Designing a minibinder against S-adenosylmethionine decarboxylase from Actinomyces

Target sequence: MDFAEVWTVSYRLSGARPDLLNDLPTVRRALQDSAQAAGLHVLSCAHHTFTPQGVSLALILSESHLAAHTWPEAGGAYVTATSCSPASKEAVTAVADVLTRAFDAQEVTSTVVSL

Starting binder: MSEENAEIIMVPAVWSKDGKVYLVELYFARAKNKKEAEEVIDYLRREAEKKGKKLFVLIFEGPRGEYAIEAILI

Predicted starting complex, target first:
């Protein structure tokens, strides 16, 4: 069986505030706001917090998912948006803006990957 | 003495495409070094083979050689 395509947009965050990256409610809100900005409906959420710090969180959407992986000690994170369809340029930009504001990041860059 | 192993979290999901519904398993893990990351990926490959599913893997390098692993079995 061959899936035609699986697409991921990977957002790399740099220079973000460590306290925000290590705060589970903040990470959850950032991904919820990202889903809203992309016009996507959130079904559920799963997360894991790491020792000594850091969060991995996933929002399950009706036909896709968003995930975040944070390293507060480095002021860095990756956020992924994965689906069966490529994201529009507008959605990519809107999500990047949400992430920048949510984490007070100095830089957010995006890469589109076909899996 | 304690032993440390990568903790792997599985989240079930559903994708639909062209009127077909697929049961999807999303996996998330942190690996403290490259060796542990390779062990996680090897485990996921065996799970995919056992279940007759395709494996897609995303790997993100953190500070000091740490890795975040995100995988999809479909």

The structures and binding effects here are all model predictions, so experiments might show something different.

The first mutant was F56->R/I74->L. In the binder's third strand, F56 had packed on target V6 and L115, while I74, at the C-terminus, lay against target F3. Predicted binding was stronger, and this became the parent. R56 kept the packing and added a hydrogen bond to the backbone of target L115, whereas L74 only grazed target V6. Arginine probably suits this spot because it combines a greasy stem with a polar tip, though the two mutations were not separated.

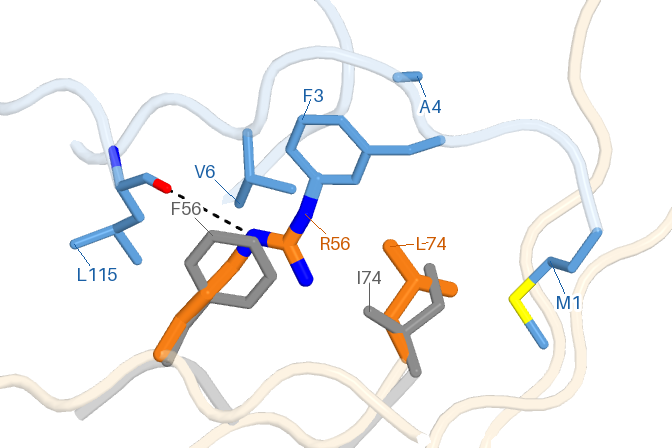
F56->R/I74->L near target F3, V6 and L115, with old side chains in gray, new ones in orange and target residues in blue. These views use one predicted model apiece and draw its polar contacts as dashes; the text follows the consensus of the predictions, so the two can differ.

Next came I9->V/F60->P. I9, in the first strand, had rested on target H48, and F60, in the third, on target H69, Y78 and T80. The modelled interface deteriorated sharply, so the parent stayed. V9 still reached H48, but P60 retained only Y78. Losing a ring that spanned this patch was the likelier cause, and proline may also have disturbed the strand.

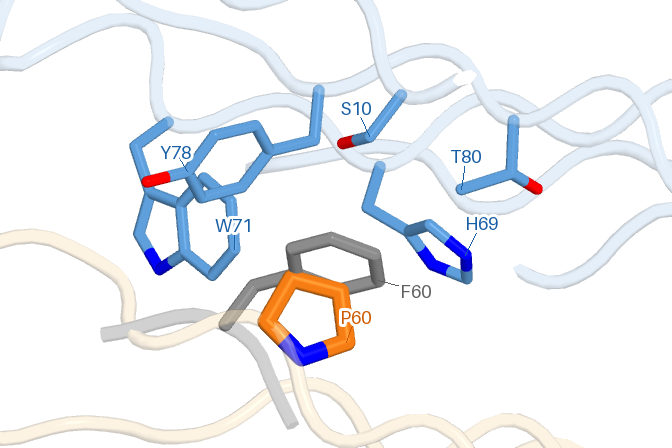
F60->P with target H69, Y78 and T80.

I9->M/I41->V replaced the same isoleucine on target H48, along with one in the binder's second helix that had no steady target contact. This mutant was predicted to bind better, and both mutations were carried forward. M9 packed on target A46 and H47 instead, binder L74 settled on target F3, and V41 remained off the interface. The long, flexible methionine plausibly fitted this target strand better than a branched residue.

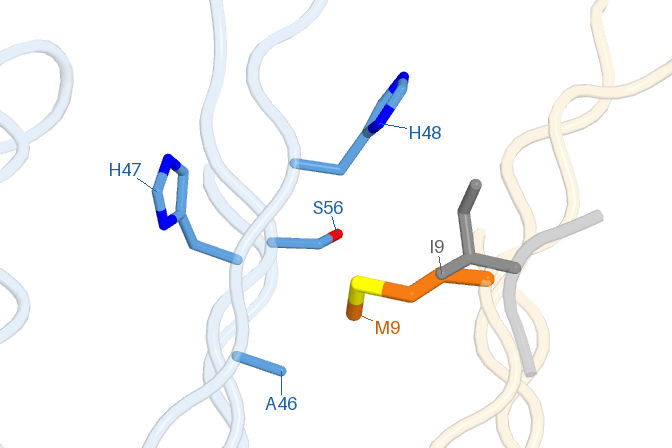
I9->M beside target A46, H47 and H48.

In S16->D/L58->F/E61->N, the main contact belonged to L58, which packed on target T8 and L115. Binder S16 had only brushed target S62 and E63, and binder E61 target W71 and Y78. Predicted binding was greatly reduced, and the mutant was dropped. D16 and N61 formed backbone hydrogen bonds with target S62 and Y78, respectively, but F58 lost L115. Binder F60 and I72 also came off target H69 and H65, suggesting that the bulkier ring upset the surrounding fit.

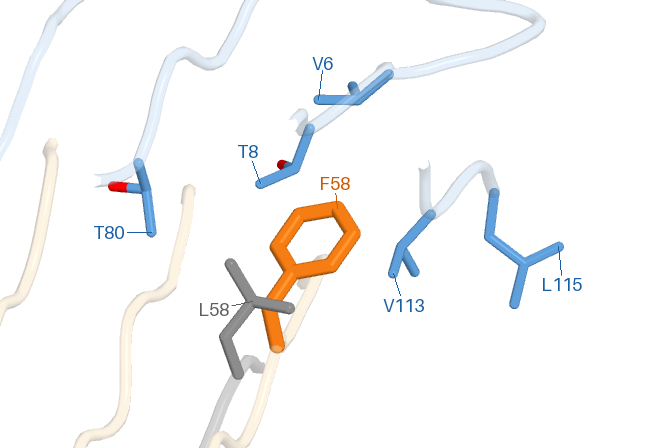
L58->F among target T8, V113 and L115.

R56->F/L74->I restored the starting residues at both positions. R56 had been packing on target V6 and L115 and bonding to the L115 backbone, with L74 on target F3. The reversal was predicted to destabilize the complex and was not kept. F56 preserved the packing and I74 touched target M1 and F3, so the missing hydrogen bond looked like the best explanation.

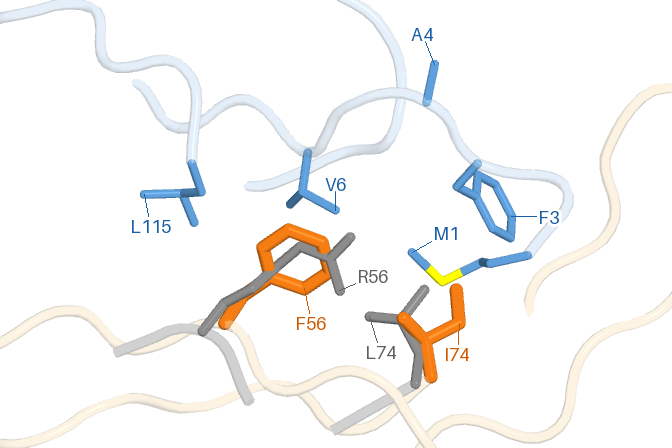
R56->F/L74->I near target M1, F3, V6 and L115.

E7->S/V57->S changed a first-helix glutamate that hydrogen-bonded to target H48 and a third-strand valine that hardly met target L115. Predicted binding was essentially unchanged, and the parent was retained. S7 made only glancing contact with target H48 and F50, and S57 stayed marginal. The bond to H48 was apparently dispensable, although new packing by binder F28 on target H65 and binder L58 on target V113 may have compensated.

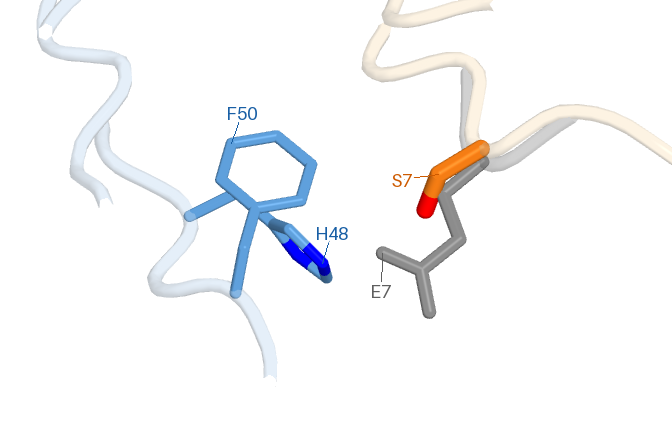
E7->S next to target H48 and F50.

The following mutant was E4->Q/E7->N/A31->L. Of these binder residues only E7 had a steady target contact, its bond to H48; E4 sat in the same helix and A31 in the second strand. The modelled interface improved, making this the new parent. None of the new side chains held on to the target, so the contacts did not explain the gain. Removing negative charge or steadying the binder's fold might have contributed.

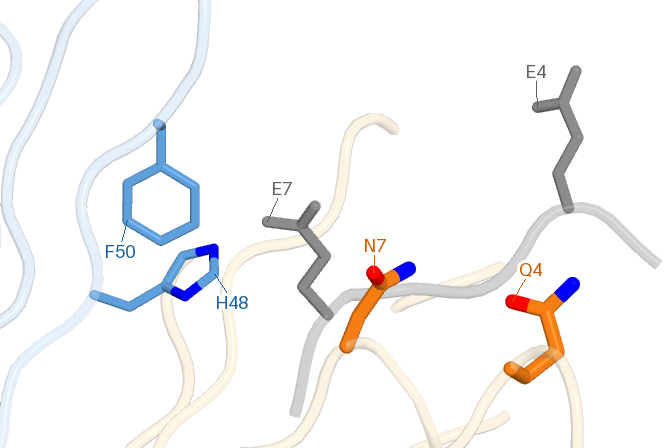
E7->N/E4->Q, shown with target H48 and F50.

A68->V/I72->V altered the binder's fourth strand, where A68 packed on target H69 and W71, and I72 on target H65 and T82. Predicted binding was weaker, and neither mutation was kept. V68 had the same partners as alanine, but V72 scarcely reached its own, and binder E70 lost its hydrogen bond to target H65. Valine was probably too short at 72, though crowding at 68 could also have mattered.

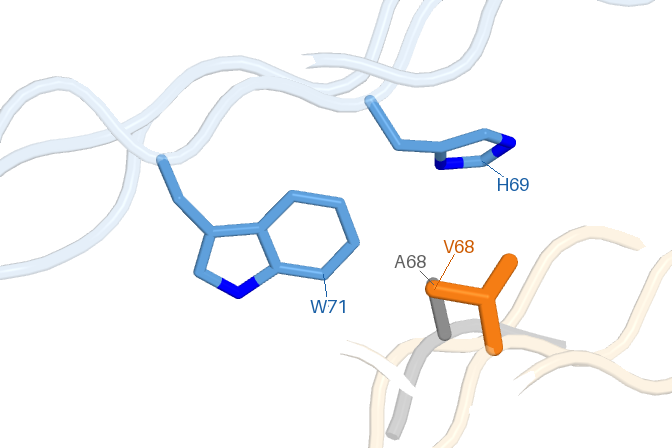
A68->V against target H69 and W71.

Then came G62->A/I72->V/L74->I. G62, in the third strand, had skimmed target W71, I72 had packed on target H65 and T82, and L74 on target F3. The mutant was predicted to bind much worse and was discarded. A62 now packed on W71, but V72 barely met H65 and I74 had no steady partner. Binder F60 and A68 also lost target H69. The C-terminal end seemed to have loosened, and the added methyl at 62 may have shifted the sheet.

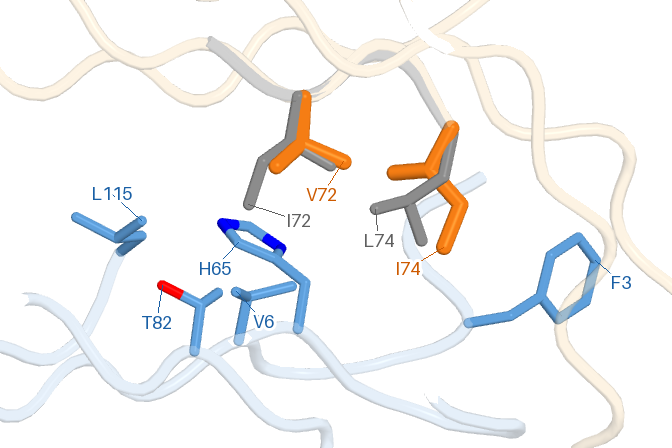
I72->V/L74->I near target F3, H65 and T82.

R56->Y/L74->I again exchanged the leucine on target F3, together with the arginine, which in this parent bonded to the backbones of both target F3 and L115 while packing on V6 and L115. Predicted binding was reduced, leaving the parent in place. I74 still touched F3, and Y56 kept the packing but bonded to the backbone of target A4 instead. A hydroxyl presumably could not bridge the two ends of the target chain as the guanidinium group had.

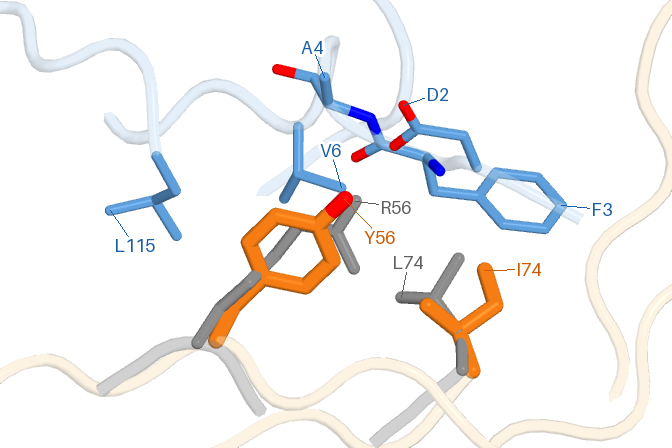
R56->Y/L74->I with target F3, A4, V6 and L115.

R56->Y/I72->V combined replacement of that bridging arginine with shortening of the isoleucine on target H65 and T82. Here the modelled interface deteriorated badly, and the mutant was rejected. Y56 packed on target V6 and L115 without any hydrogen bond, and V72 was nearly out of reach of its partners. Weakening both sites together may account for the size of the loss.

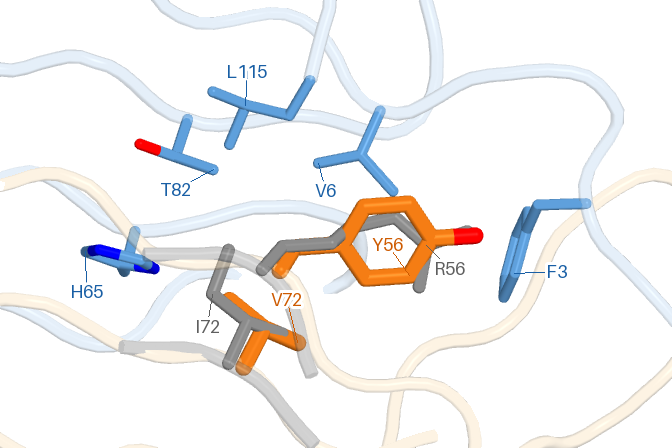
R56->Y/I72->V with target V6, H65, T82 and L115.

A6->Y/V57->M/E61->P involved peripheral binder residues. A6, in the first helix, had no steady contact, while V57 and E61 just brushed target L115 and Y78, respectively. Predicted binding stayed about level, so the parent stood. Y6 and M57 added no real packing, and P61 made a backbone hydrogen bond to Y78. Proline was probably tolerated here because, unlike at 60, it displaced no well-packed side chain.

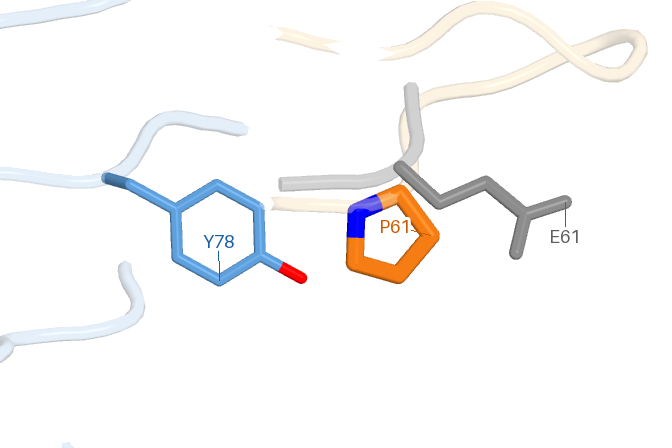
E61->P beside target Y78.

In V11->I/R56->Y/L74->I, the first-strand V11 had packed on target I60, R56 had linked the target F3 and L115 backbones, and L74 had lain on F3. The combination was predicted to bind worse and was set aside. I11 reached target A46 as well as I60, I74 stayed on F3, and Y56 again bonded to target A4. The extra packing evidently did not rescue the R56->Y/L74->I pair.

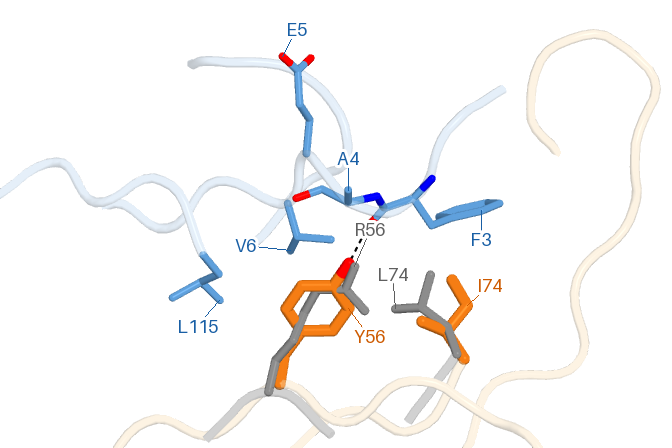
R56->Y/L74->I alongside target F3, A4, V6 and L115.

A13->I/E66->K changed a first-strand alanine that barely met target I60 and a fourth-strand glutamate that hydrogen-bonded to target W71, close to the like-charged target E73. The pair was predicted to destabilize the complex, so it was dropped. I13 packed on I60, but K66 lost the bond to W71, and binder R56, L58 and R64 lost packing on target V6, L115 and E73, respectively. Lysine cannot accept a hydrogen bond from an indole, which may have outweighed any relief of repulsion. The larger I13 could also have nudged the binder out of position.

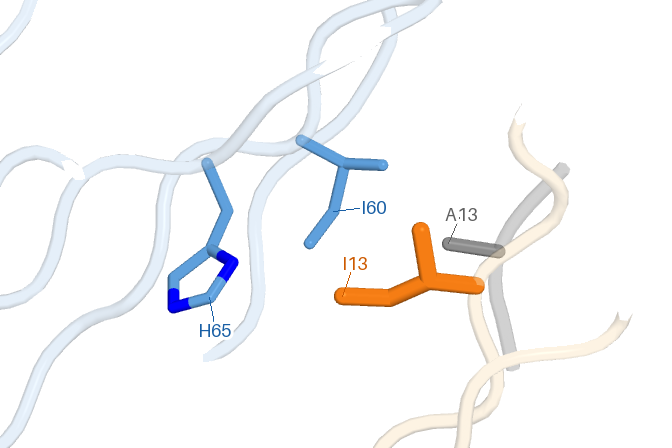
A13->I near target I60 and H65.

M9->L/R56->Y replaced the methionine on target A46 and H47 and the arginine bonded to target F3 and L115. Predicted binding was weaker, and the parent remained. L9 touched only A46, while Y56 bonded to the target A4 backbone. A loss with L74 left intact strengthened the case for arginine at 56, although the shorter reach of leucine at 9 may have shared the blame.

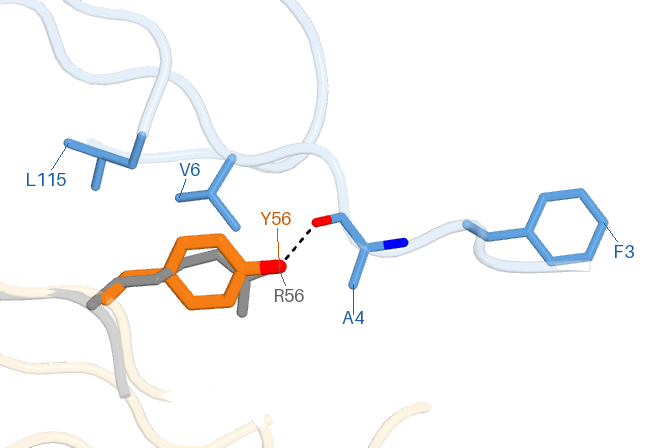
R56->Y among target F3, A4, V6 and L115.

R30->V/R56->F exchanged that same arginine and another in the binder's second strand, R30, which packed on target F50 and W71 and bonded to the backbone of target T70. Predicted binding fell steeply, and the mutant was discarded. V30 kept only F50, F56 packed without hydrogen bonding, and binder F60 lost target H69. Both sites seemed to need a long side chain ending in hydrogen-bond donors, which neither hydrophobic replacement offered.

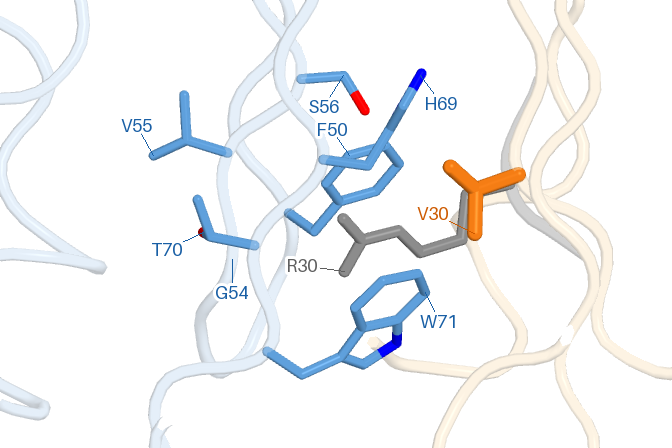
R30->V with target F50, T70 and W71.

L58->P/L74->I concerned the leucine on target T8 and L115 and the terminal one on target F3. This mutant was predicted to bind far worse and was not adopted. I74 held F3, but P58 lost T8, and binder R56 slipped off target V6. Proline likely distorted the strand while filling less space. Since the phenylalanine mutant had also fared poorly, leucine appeared well sized for this site.

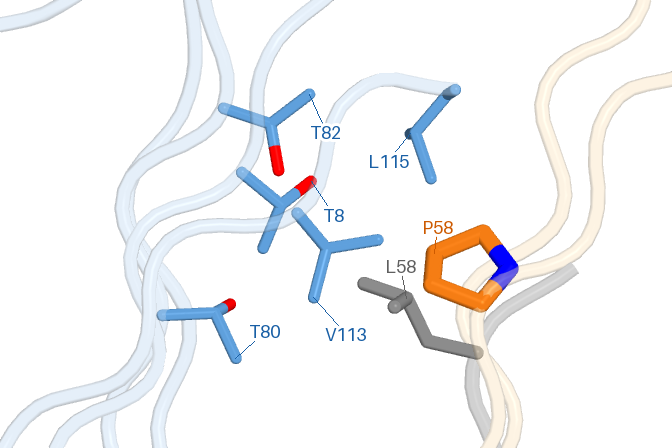
L58->P near target T8, V113 and L115.

V11->F/P63->I changed the valine on target I60 and the proline at the end of the binder's third strand, which packed on target W71, E73 and A74. The modelled interface deteriorated markedly, so the parent was kept. F11 added target A46 and I63 retained the proline's partners, yet binder F60 lost target H69 and binder E70 its bond to target H65. A large ring at 11 may have wedged the sheets apart, or the turn may have needed proline's rigidity.

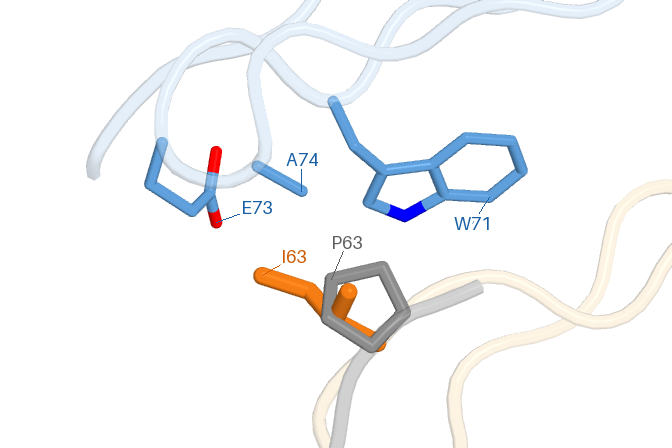
P63->I against target W71, E73 and A74.

S16->E/K17->H altered the end of the first strand. S16 had a backbone-to-backbone hydrogen bond with target S62, and K17 packed on target C84 while bonding to its backbone and to target S85. There was no appreciable change in predicted binding, and the mutations were not taken up. E16 kept the backbone bond, which needs no particular side chain, and H17 kept only the packing. The lysine's hydrogen bonds probably contributed little.

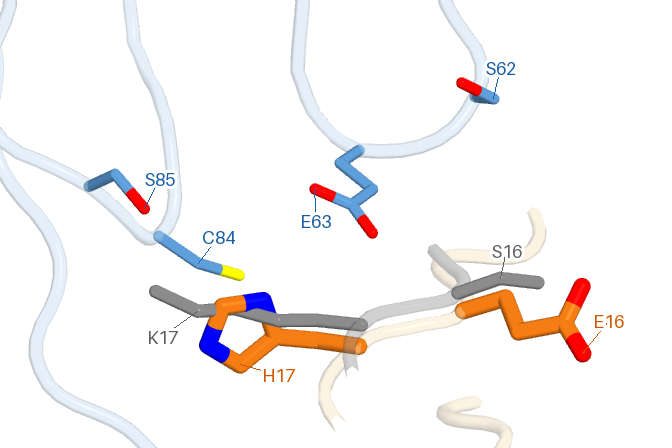
K17->H/S16->E near target S62, E63, C84 and S85.

The best design overall was the parent established by E4->Q/E7->N/A31->L, which also carried I9->M, I41->V, F56->R and I74->L. It was predicted to bind far better than the starting binder, with a confidently modelled interface.

Final binder: MSEQNANIMMVPAVWSKDGKVYLVELYFARLKNKKEAEEVVDYLRREAEKKGKKLRVLIFEGPRGEYAIEAILL

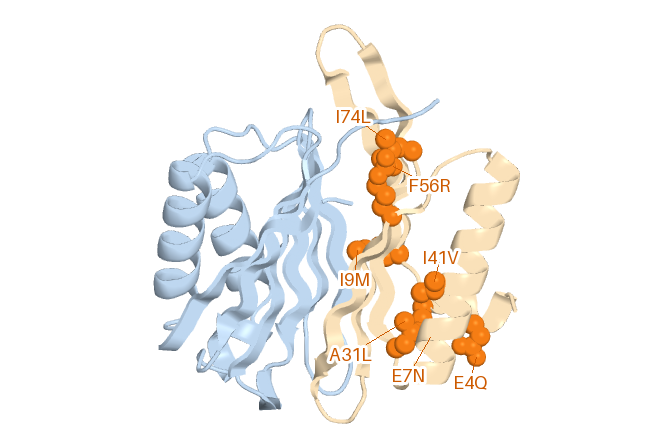
The whole final complex, with the target in pale blue, the binder in pale orange and side chains that differ from the start as orange spheres.

For this target, the predictions favor a binder sheet with closely fitted hydrophobic side chains, though mutations always came in groups and individual roles are inferred. That means an aromatic F60 over target H69, Y78 and T80, a medium-sized L58 on target T8 and L115, the full reach of I72 to target H65 and T82, and a flexible M9 on target A46 and H47. Binder W15, Y22, L26 and F28 also packed on the target, around F3, H65 and A67, but were never varied.

The favored polar groups are arginine at 56 for the target F3 and L115 backbones, arginine at 30 for the target T70 backbone, and an acceptor such as E66 for target W71. Binder E70, also untested, bonded to target H65, H69 and T80. Positions 6, 7, 16, 17, 57 and 61 looked tolerant. The predictions argue against aromatics at 56, proline at 58 or 60, valine at 72 and, less certainly, replacing P63 or adding bulk at 11, 13, 58, 62 or 68, where a new local contact often came with losses elsewhere.